# Mutations in an antibody Fv modelled against an aldehyde-activating protein

The target is the aldehyde-activating protein of *Bdellovibrio bacteriovorus*.

Target sequence (residues written without a prefix): MKILKGSCHCKNIEVEVGIETDPANLQPRSCDCDFCVKHHAAYVSDPRGFLKIQYKSESLLGLYKQGTGTADFIFCQNCGILVGVIYKTPATIYGAVHSHILEANFQEEVTVSPKKLDKQAKTQRWEEVWFPDVMLGP

Starting Fv (heavy chain H: and light chain L:, each numbered sequentially): VH: EVKLVESGGGLGQPGGSLRLSCATSGFFFHWTAMNWARQPPGKALEWLGFIDIDNGIVTTEYSASVKGRFTISRDNSQGILYLQMNTLRAEDSATYYCARIVTSPDPYWGQGTSVTVSS VL: DVLMTQTPLSLPVSLGDQASISCRFSQSLLHSSGNNHLEWYLQKSGQSPKLLIYKASNRNSGVPDRFSGSGSGTDFTLKISRVEAEDLGVYYCFQLLVTPFTFGGGTKLEIK

Modelled complex:
């Protein structure tokens, strides 16, 4: 398992990810929805890995919902950097991290169009593709 | 550090009511689904239910043993989880725990509060 | 509701022994993600439950490698390769795939 680290610009939110795939063989997924295009967002995840999101203060952790409101986008309320996206069920948190905040070199991004999926297909894809071990805390 | 502290336990009478509280700190409570569980003296743990709030929608689920008698609620501004226990029965005598129960590592459990229901 | 059986209810051991605890369920705990929503907890006398194993086979942080979880679907096993005094207590399996979530009946690991 490879460990990658990253943060928002002011470092009030820090991330650590564990991935089984070598970063050099991993293609970040560039989302073409309106929100993600405005952020130039691309995401990485590994269904066999983990995502740890640590924040210095609860008040600095921003959450944003769009579309059906099914997932939460995480950003730093101080510096505005998009950190990632999470989807919760009562017992499980799934997540993906914004590839540009990670200290790693990835393959070229691939464009994906999750907006073409209905809610059930979207959540099923997230449960299969995203990090299934997400730890969000101070 | 994460803390969960239950309170409000004590003596109750059959048919009566008690309200348990779980004071929380050190984690993102208002986003987190929260659970109650109990353990009668000398017996197995029993999950009682959860409350979650997502996109303004409140979802609760209950075990059959307490459904219709117990209500889980929360005060996100104070960071407090509640268990309203109505129509108490002798079999409700137990230690009650609040918990964050997850499929990933690091669930959070309180220390428990004791409830005794006797005539 | 998911029905389950945890065996044995009592497991007397000597220190250094291997111990094995089984849980069986009336339906599969395998989620569409490929993960089993099955956990193992240890509860020591007077304490709250502590997570040992999540997703059937993954050790929680700080759990010694003498603990291992195995199985998939309906049958799961917790093994302790060399029992130490700190391992004594009551073990519970717990399913969290389908509400109501369900604890097993417990296995008391105790010295002979």
């Amino acid at each position: 398992m490879k460990i990658l680290k990253g943060s928002c610009h002011c470092k009030n939110i820090e991330v650590e990810v564990g991935i089984e795939t070598d970063p050099a063989n991993l293609q970040p997924r560039s989302c073409d929805c309106d929100f993600c295009v405005k952020h130039h967002a691309a995401y990485v995840s590994d269904p066999r890995g983990f995502l740890k999101i640590q924040y210095k203060s609860e008040s600095l952790l921003g959450l944003y919902k769009q579309g059906t409101g099914t997932a939460d986008f995480i950003f730093c309320q101080n510096c505005g950097i998009l950190v990632g996206v999470i989807y919760k069920t009562p017992a499980t948190i799934y997540g993906a991290v914004h590839s540009h905040i990670l200290e790693a070199n990835f393959q070229e991004e691939v464009t994906v169009s999750p907006k073409k999926l209905d809610k059930q297909a979207k959540t099923q894809r997230w449960e299969e593709v995203w990090f299934p071990d997400v730890m969000l805390g101070p | 550090e994460v803390k969960l502290v239950e309170s409000g336990g004590g003596l109750g009478q059959p048919g009566g009511s008690l309200r348990l509280s779980c004071a929380t700190s050190g984690f993102f409570f208002h986003w987190t689904a929260m659970n109650w569980a109990r353990q009668p003296p000398g017996k197995a743990l029993e999950w009682l239910g959860f409350i979650d709030i997502d996109n303004g929608i409140v979802t609760t689920e209950y075990s059959a043993s307490v459904k219709g008698r117990f209500t889980i609620s929360r005060d996100n501004s104070q960071g407090i989880l509640y268990l309203q226990m109505n129509t108490l029965r002798a079999e409700d005598s137990a230690t009650y725990y609040c918990a964050r129960i997850v499929t990933s590592p690091d669930p959070y459990w309180g220390q428990g509060t004791s409830v005794t229901v006797s005539s | 509701d998911v029905l389950m059986t945890q065996t044995p209810l009592s497991l007397p051991v000597s220190l250094g022994d291997q111990a094995s605890i089984s849980c069986r369920f009336s339906q599969s705990l395998l989620h569409s993600s490929g993960n089993n929503h099955l956990e193992w907890y240890l509860q020591k006398s007077g304490q709250s439950p502590k997570l040992l194993i999540y997703k059937a086979s993954n050790r929680n942080s700080g759990v010694p490698d003498r603990f291992s979880g195995s199985g998939s679907g309906t049958d799961f096993t917790l093994k302790i390769s060399r029992v130490e005094a700190e391992d004594l207590g009551v073990y519970y399996c717990f399913q969290l795939l389908v509400t109501p979530f369900t604890f097993g009946g417990g296995t008391k690991l105790e010295i002979k």

All structures and changes in binding described here are computed predictions, and none has been checked by measurement.

## Trial 1: H:Asn55→Glu + L:Phe101→Arg

In the starting design, which is the first baseline, H:Asn55 rests against Lys65 and L:Phe101 against Ala91. The double mutant is a poorer predicted binder.

H:Glu55 forms a salt bridge with Lys119, and L:Arg101 hydrogen-bonds to the Pro90 backbone. However, neighbouring H:Asp54 loses its salt bridge to Lys65 and its contact with Lys88. The new interactions may not repay this disturbance, though neither mutation can be blamed alone.

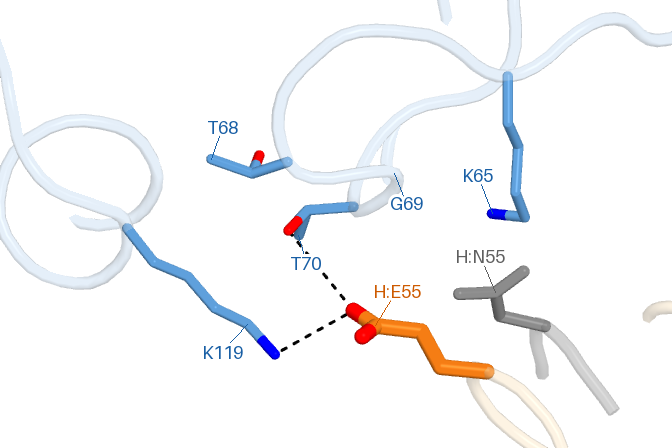
H:Asn55→Glu, with the old side chain gray, the new one orange, and target residues including Lys65 and Lys119 blue. In every panel, a dashed line is a polar contact in that particular model; the text follows the consensus of the predictions, so the two can differ.

## Trial 2: L:Phe101→Met

Methionine replaces the CDR-L3 ring that lies against Ala91. Computed binding is about the same. L:Met101 only grazes Ala91, which suggests that close aromatic packing here contributes little.

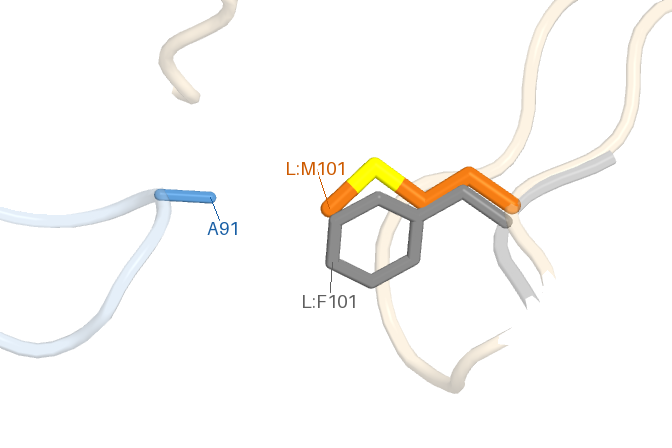
L:Phe101→Met beside Ala91.

## Trial 3: H:Ile53→Val

H:Ile53, in CDR-H2, hydrogen-bonds to Lys88 through its backbone. Shortening it to valine leaves predicted affinity essentially unchanged. The bond persists, as expected of an interaction that does not use the binder's side chain.

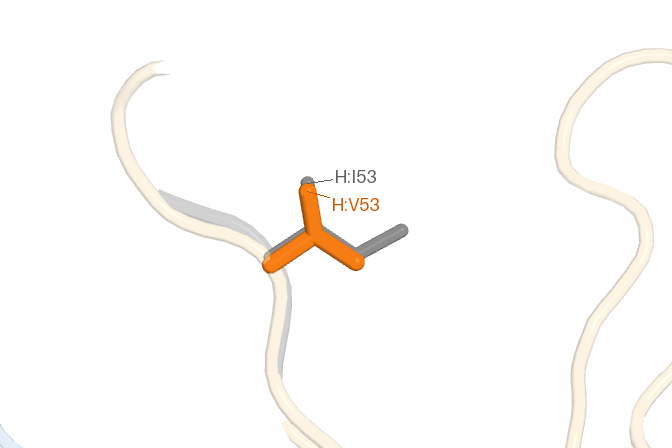
H:Ile53→Val, with no target residue near enough to be drawn.

## Trial 4: H:Val102→Gln

H:Val102, in CDR-H3, makes only slight contact with Ala91. With glutamine in its place, computed binding goes down sharply.

H:Gln102 lies against Pro90 and Ala91 and hydrogen-bonds to the Pro90 backbone. Meanwhile, H:Thr103 loses its packing and its backbone-to-backbone bond with Ala91, and H:Ala33 leaves Pro90. The longer side chain probably gains its contacts by displacing more valuable ones on this target loop.

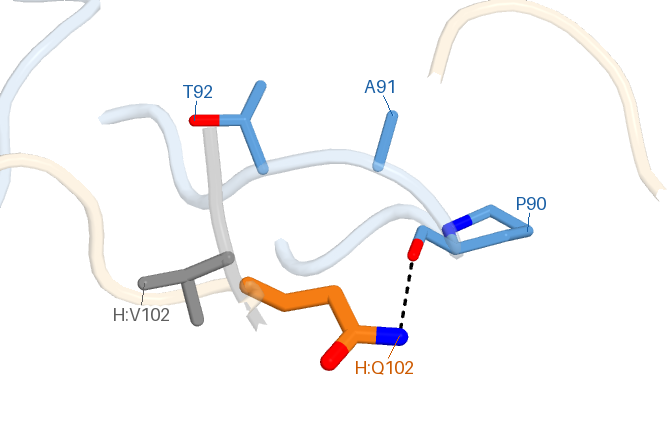
H:Val102→Gln beside Pro90, Ala91 and Thr92.

## Trial 5: H:Gly26→Leu + H:Phe28→Tyr

In CDR-H1, H:Gly26 brushes Pro138, while H:Phe28 sits against Glu58, Leu61 and Leu63 and bonds to Glu58 through its backbone. The variant ranks far worse.

Its position on the target cannot be predicted reliably, so no contacts explain the result. Leucine may restrict a backbone that needs glycine's flexibility, or the tyrosine hydroxyl may fit poorly beside the target's leucines.

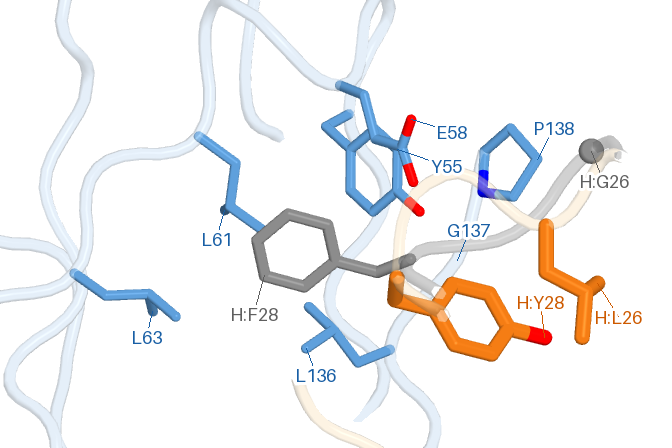
H:Gly26→Leu + H:Phe28→Tyr laid onto the baseline pose, near Tyr55, Glu58, Leu61, Leu63 and Pro138.

## Trial 6: H:Thr103→Phe

H:Thr103 nestles against Ala91, bonds to that residue's backbone through both its own backbone and its hydroxyl, and also bonds to Thr92. The predicted effect of phenylalanine is strongly negative.

No dependable model of the complex emerges. A plausible cause is that the ring removes the hydroxyl and adds bulk where the two backbones approach closely.

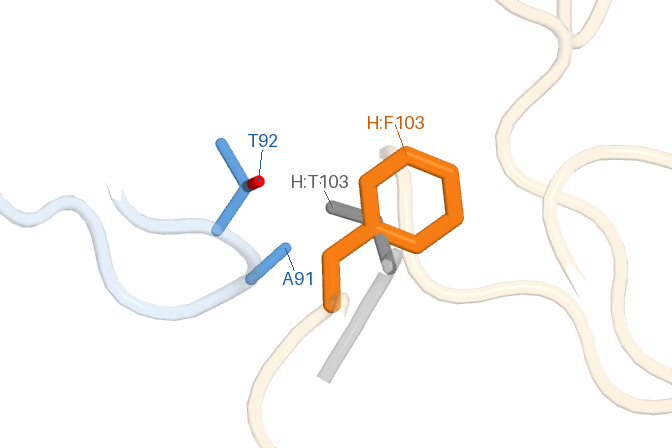
H:Thr103→Phe beside Ala91 and Thr92.

## Trial 7: H:Trp31→Glu + H:Ile53→Glu

H:Trp31 covers Leu63, Ile86, Lys88, Ile93 and Leu136 and hydrogen-bonds to Asp72. Like H:Ile53, it also bonds to Lys88 through its backbone. With glutamate at both positions, the design ranks about level with the baseline.

H:Glu31 packs only against Leu63 and puts a negative charge near Asp72, while H:Glu53 keeps its backbone bond. New contacts of H:Phe28 with Leu136 and H:Val102 with Ala91 may compensate, but they do not fully explain why so large a change is tolerated.

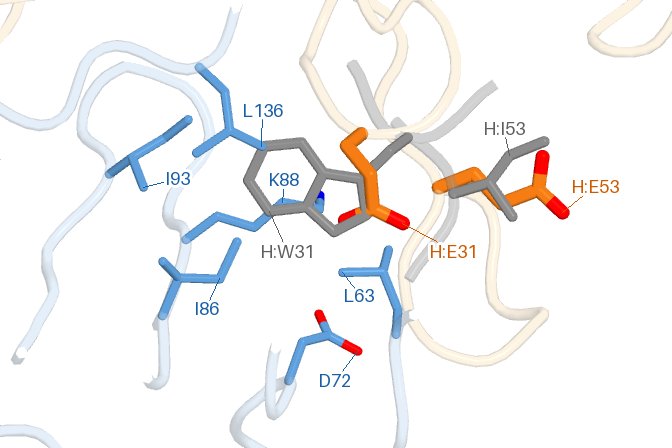
H:Trp31→Glu + H:Ile53→Glu with Leu63, Asp72, Ile86, Lys88, Ile93 and Leu136.

## Trial 8: H:Phe28→Pro + H:Phe50→Leu

These mutations remove the H:Phe28 ring from Glu58, Leu61 and Leu63, and the H:Phe50 ring from Pro90. Predicted affinity holds roughly steady.

H:Pro28 meets Tyr55 and Leu61, whereas H:Leu50 scarcely reaches Pro90. The H:Gly26 backbone gains hydrogen bonds to Tyr55 and Glu58, so an adjustment of CDR-H1 may offset the lost packing.

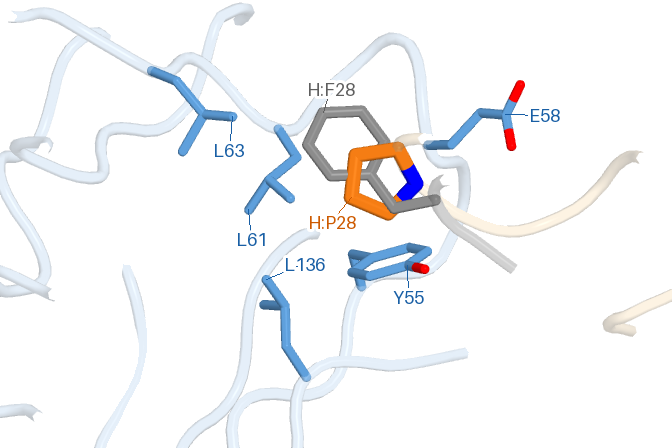
H:Phe28→Pro with Tyr55, Glu58, Leu61 and Leu63.

## Trial 9: H:Phe27→Asp + H:Ile53→Trp

H:Phe27 lightly touches Tyr55 and Glu58, and H:Ile53 supplies its backbone bond to Lys88. When both are replaced, computed binding goes down.

H:Asp27 hydrogen-bonds to Tyr55 but lies against the similarly charged Glu58. H:Trp53 retains the backbone bond, while H:Thr103 loses its bond to Thr92 and its packing with Ala91. Charge repulsion or a loosened CDR-H3 could be responsible, and the two mutations' effects cannot be separated.

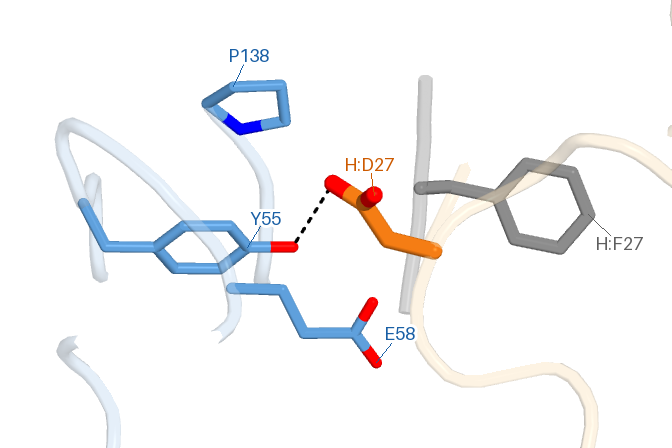
H:Phe27→Asp near Tyr55, Glu58 and Pro138.

## Trial 10: H:Ile53→Thr

Threonine places a small polar group on the residue whose backbone meets Lys88. The predicted effect is neutral. That bond again survives and, as with valine, H:Pro105 slips away from Asp133 at no evident cost. The isoleucine side chain appears to contribute little.

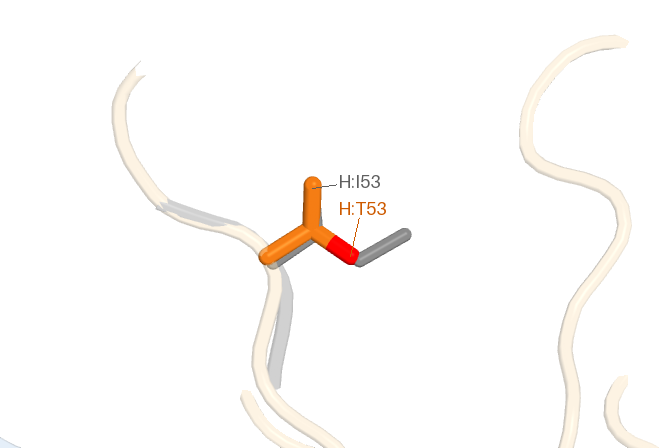
H:Ile53→Thr, with no target residue within drawing distance.

## Trial 11: H:Arg100→Ile + H:Thr103→Gln

H:Arg100 just reaches Ile93, while H:Thr103 holds Ala91 and Thr92. Changing both gives a far poorer predicted binder.

H:Ile100 has no consistent target contact, and H:Gln103 keeps only the backbone-to-backbone bond with Ala91. H:Ala33 also leaves Pro90, and H:Ile53 loses its bond to Lys88. Together with trial 6, this suggests that H:103 needs threonine's compact shape, although losing the arginine may also matter.

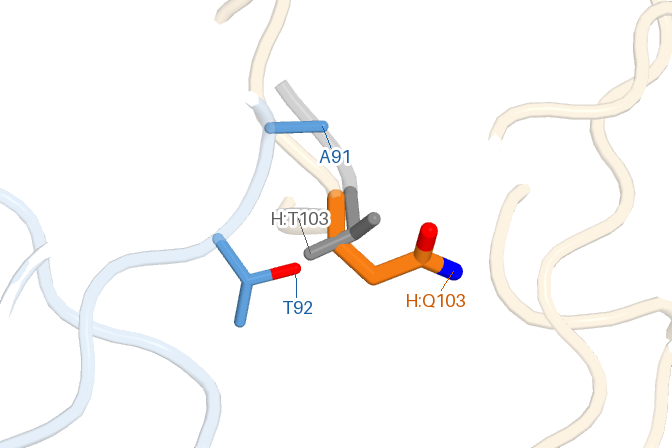
H:Thr103→Gln beside Ala91 and Thr92.

## Trial 12: L:His31→Lys

In CDR-L1, L:His31 leans on Glu127 and hydrogen-bonds to it. The lysine variant ranks about the same. It forms a salt bridge with Glu127, but the cost of desolvating and ordering a flexible, charged side chain may cancel the added attraction.

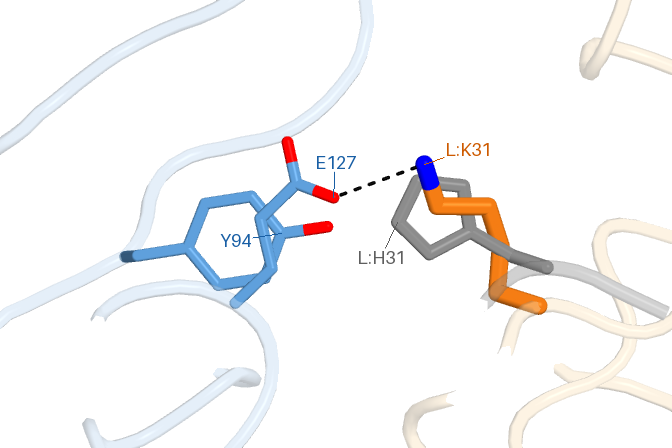
L:His31→Lys near Tyr94 and Glu127.

## Trial 13: L:Ser33→Asp

L:Ser33 is only marginally in contact with Tyr94 and Glu127. Predicted affinity is higher with aspartate, and this variant replaces the starting design as the baseline.

L:Asp33 hydrogen-bonds to Tyr94 and fits against both target residues, while L:Ser32 gains a bond to Glu127. A carboxylate is a good acceptor for a tyrosine hydroxyl, and the closer fit of CDR-L1 apparently outweighs any repulsion from Glu127.

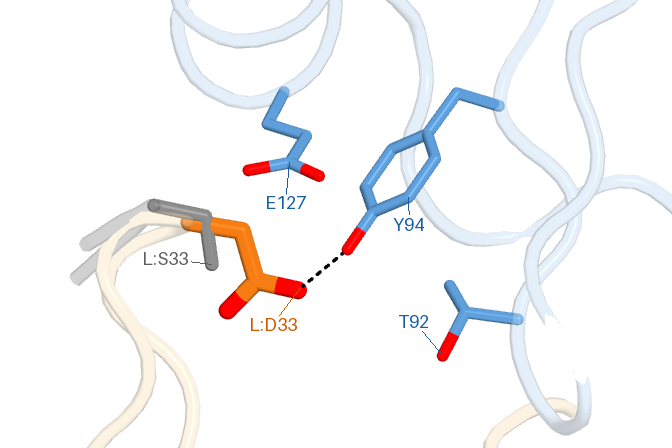
L:Ser33→Asp with Thr92, Tyr94 and Glu127.

## Trial 14: L:Asn35→Val

L:Asn35 makes glancing contact with Pro132. Substituting valine has a negative predicted effect.

L:Val35 finds no stable partner on the target. L:Tyr54 gains a hydrogen bond to Asp133, but the bond from L:Ser32 to Glu127 disappears. The asparagine may therefore act indirectly, by supporting the shape of CDR-L1.

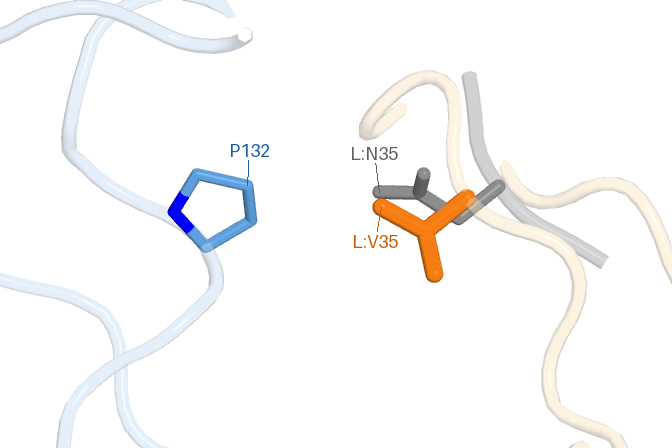
L:Asn35→Val near Pro132.

## Trial 15: H:Trp31→Tyr + H:Thr32→Tyr

H:Trp31 occupies the largely hydrophobic patch around Ile86 and bonds to Asp72, whereas H:Thr32 merely skims Lys88. With tyrosine at both positions, computed binding goes up, and the pair joins L:Asp33 in the baseline.

H:Tyr31 gives up the Asp72 bond but keeps the packing and the backbone bond to Lys88. H:Tyr32 lies across Ile93 and Leu136 and hydrogen-bonds to the Leu136 backbone. Elsewhere, H:Phe28 reaches Tyr55, and H:Asp106 replaces H:Pro105 against Met135. Fuller coverage of the hydrophobic strands is the likely benefit, though this trial cannot apportion the credit.

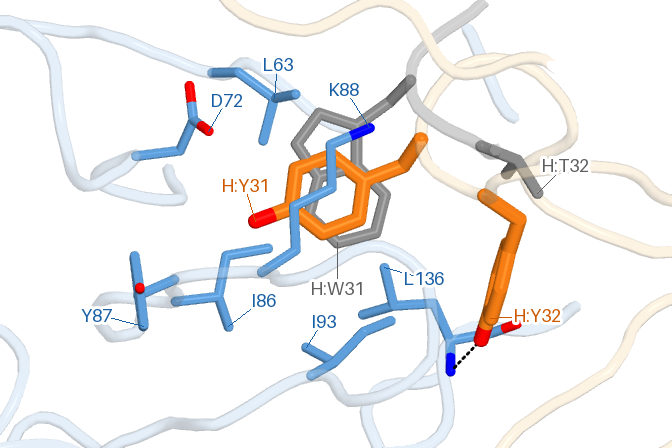
H:Trp31→Tyr + H:Thr32→Tyr with Leu63, Asp72, Ile86, Lys88, Ile93 and Leu136.

## Trial 16: H:Phe27→Tyr + H:Tyr32→Trp

H:Phe27 loosely borders Tyr55, Glu58, Leu136 and Pro138, while H:Tyr32 covers Ile93 and Leu136 and bonds to the latter's backbone. This combination ranks worse than the baseline.

H:Tyr27 remains peripheral. H:Trp32 preserves the packing but not the hydrogen bond, and H:Phe28 withdraws from Tyr55 and Leu136. This points to a role for the H:Tyr32 hydroxyl, although an effect of H:Tyr27 cannot be excluded.

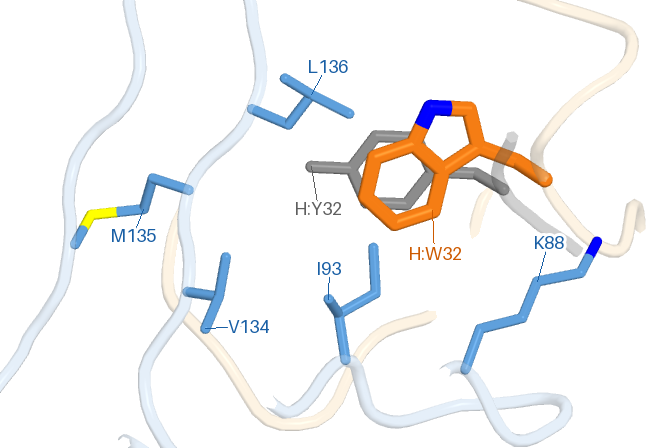
H:Tyr32→Trp with Lys88, Ile93, Val134, Met135 and Leu136.

## Trial 17: H:Tyr31→Trp

Tryptophan returns to the position where H:Tyr31 contacts Leu63, Ile86, Lys88, Ile93 and Leu136, with H:Tyr32 left in place. Predicted affinity is lower, so H:Tyr31 stays.

H:Trp31 regains the Asp72 bond but misses Leu63. H:Phe28 loses Tyr55 and Leu136, and H:Asp106 loses Met135. This single reversion shows that H:Tyr31 itself contributes when H:Tyr32 is present, perhaps because its smaller ring lets the neighbouring aromatic residues settle together.

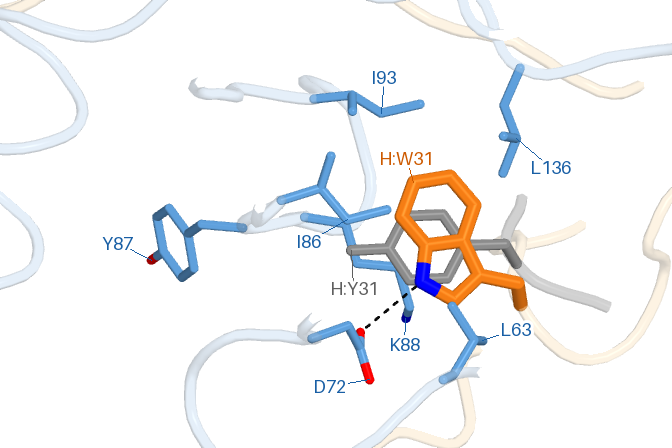
H:Tyr31→Trp with Leu63, Asp72, Ile86, Lys88, Ile93 and Leu136.

## The design carrying H:Trp31→Tyr + H:Thr32→Tyr + L:Ser33→Asp

The best design overall is that of trial 15. It is a far better predicted binder than the starting Fv, and its interface is modelled with confidence.

Final sequence: VH: EVKLVESGGGLGQPGGSLRLSCATSGFFFHYYAMNWARQPPGKALEWLGFIDIDNGIVTTEYSASVKGRFTISRDNSQGILYLQMNTLRAEDSATYYCARIVTSPDPYWGQGTSVTVSS VL: DVLMTQTPLSLPVSLGDQASISCRFSQSLLHSDGNNHLEWYLQKSGQSPKLLIYKASNRNSGVPDRFSGSGSGTDFTLKISRVEAEDLGVYYCFQLLVTPFTFGGGTKLEIK

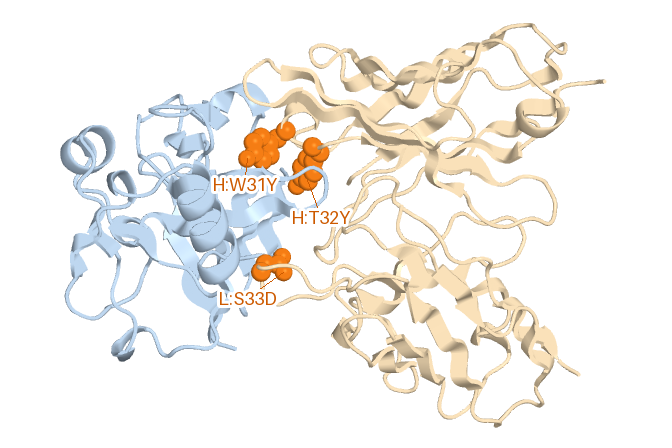
The whole final complex, with the target pale blue, the binder pale orange, and side chains that differ from the start as orange spheres.

## What the predictions favor

On the hydrophobic strand surface formed by Leu61, Leu63, Ile86, Ile93 and Leu136, the predictions favor an aromatic group of H:Phe28, H:Tyr31 and H:Tyr32. Larger rings are not necessarily better, since variants with tryptophan in place of either tyrosine rank worse. Nor do extensive contacts make a residue indispensable: double mutants containing H:Glu31 or H:Pro28 rank level with the start.

At the target's Pro90 to Thr92 segment, compact side chains are preferred, with valine at H:102 and threonine at H:103. Every variant that enlarges either residue ranks far worse.

Among the polar contacts, aspartate is favored at L:33, where it accepts a hydrogen bond from Tyr94, and asparagine is preferred to valine at L:35. The best design also keeps the salt bridges from H:Asp52 to Lys88, H:Asp54 to Lys65 and L:Lys55 to Asp133, although no trial mutates these residues. Valine or threonine at H:53, lysine at L:31 and methionine at L:101 are tolerated without predicted gain.

Beyond added bulk at H:102 and H:103, the predictions caution against H:Gly26→Leu + H:Phe28→Tyr and H:Asn55→Glu + L:Phe101→Arg, and more tentatively against an acid at H:27 beside Glu58. They give little reason to add a salt bridge or hydrogen bond that dislodges well-placed neighbours.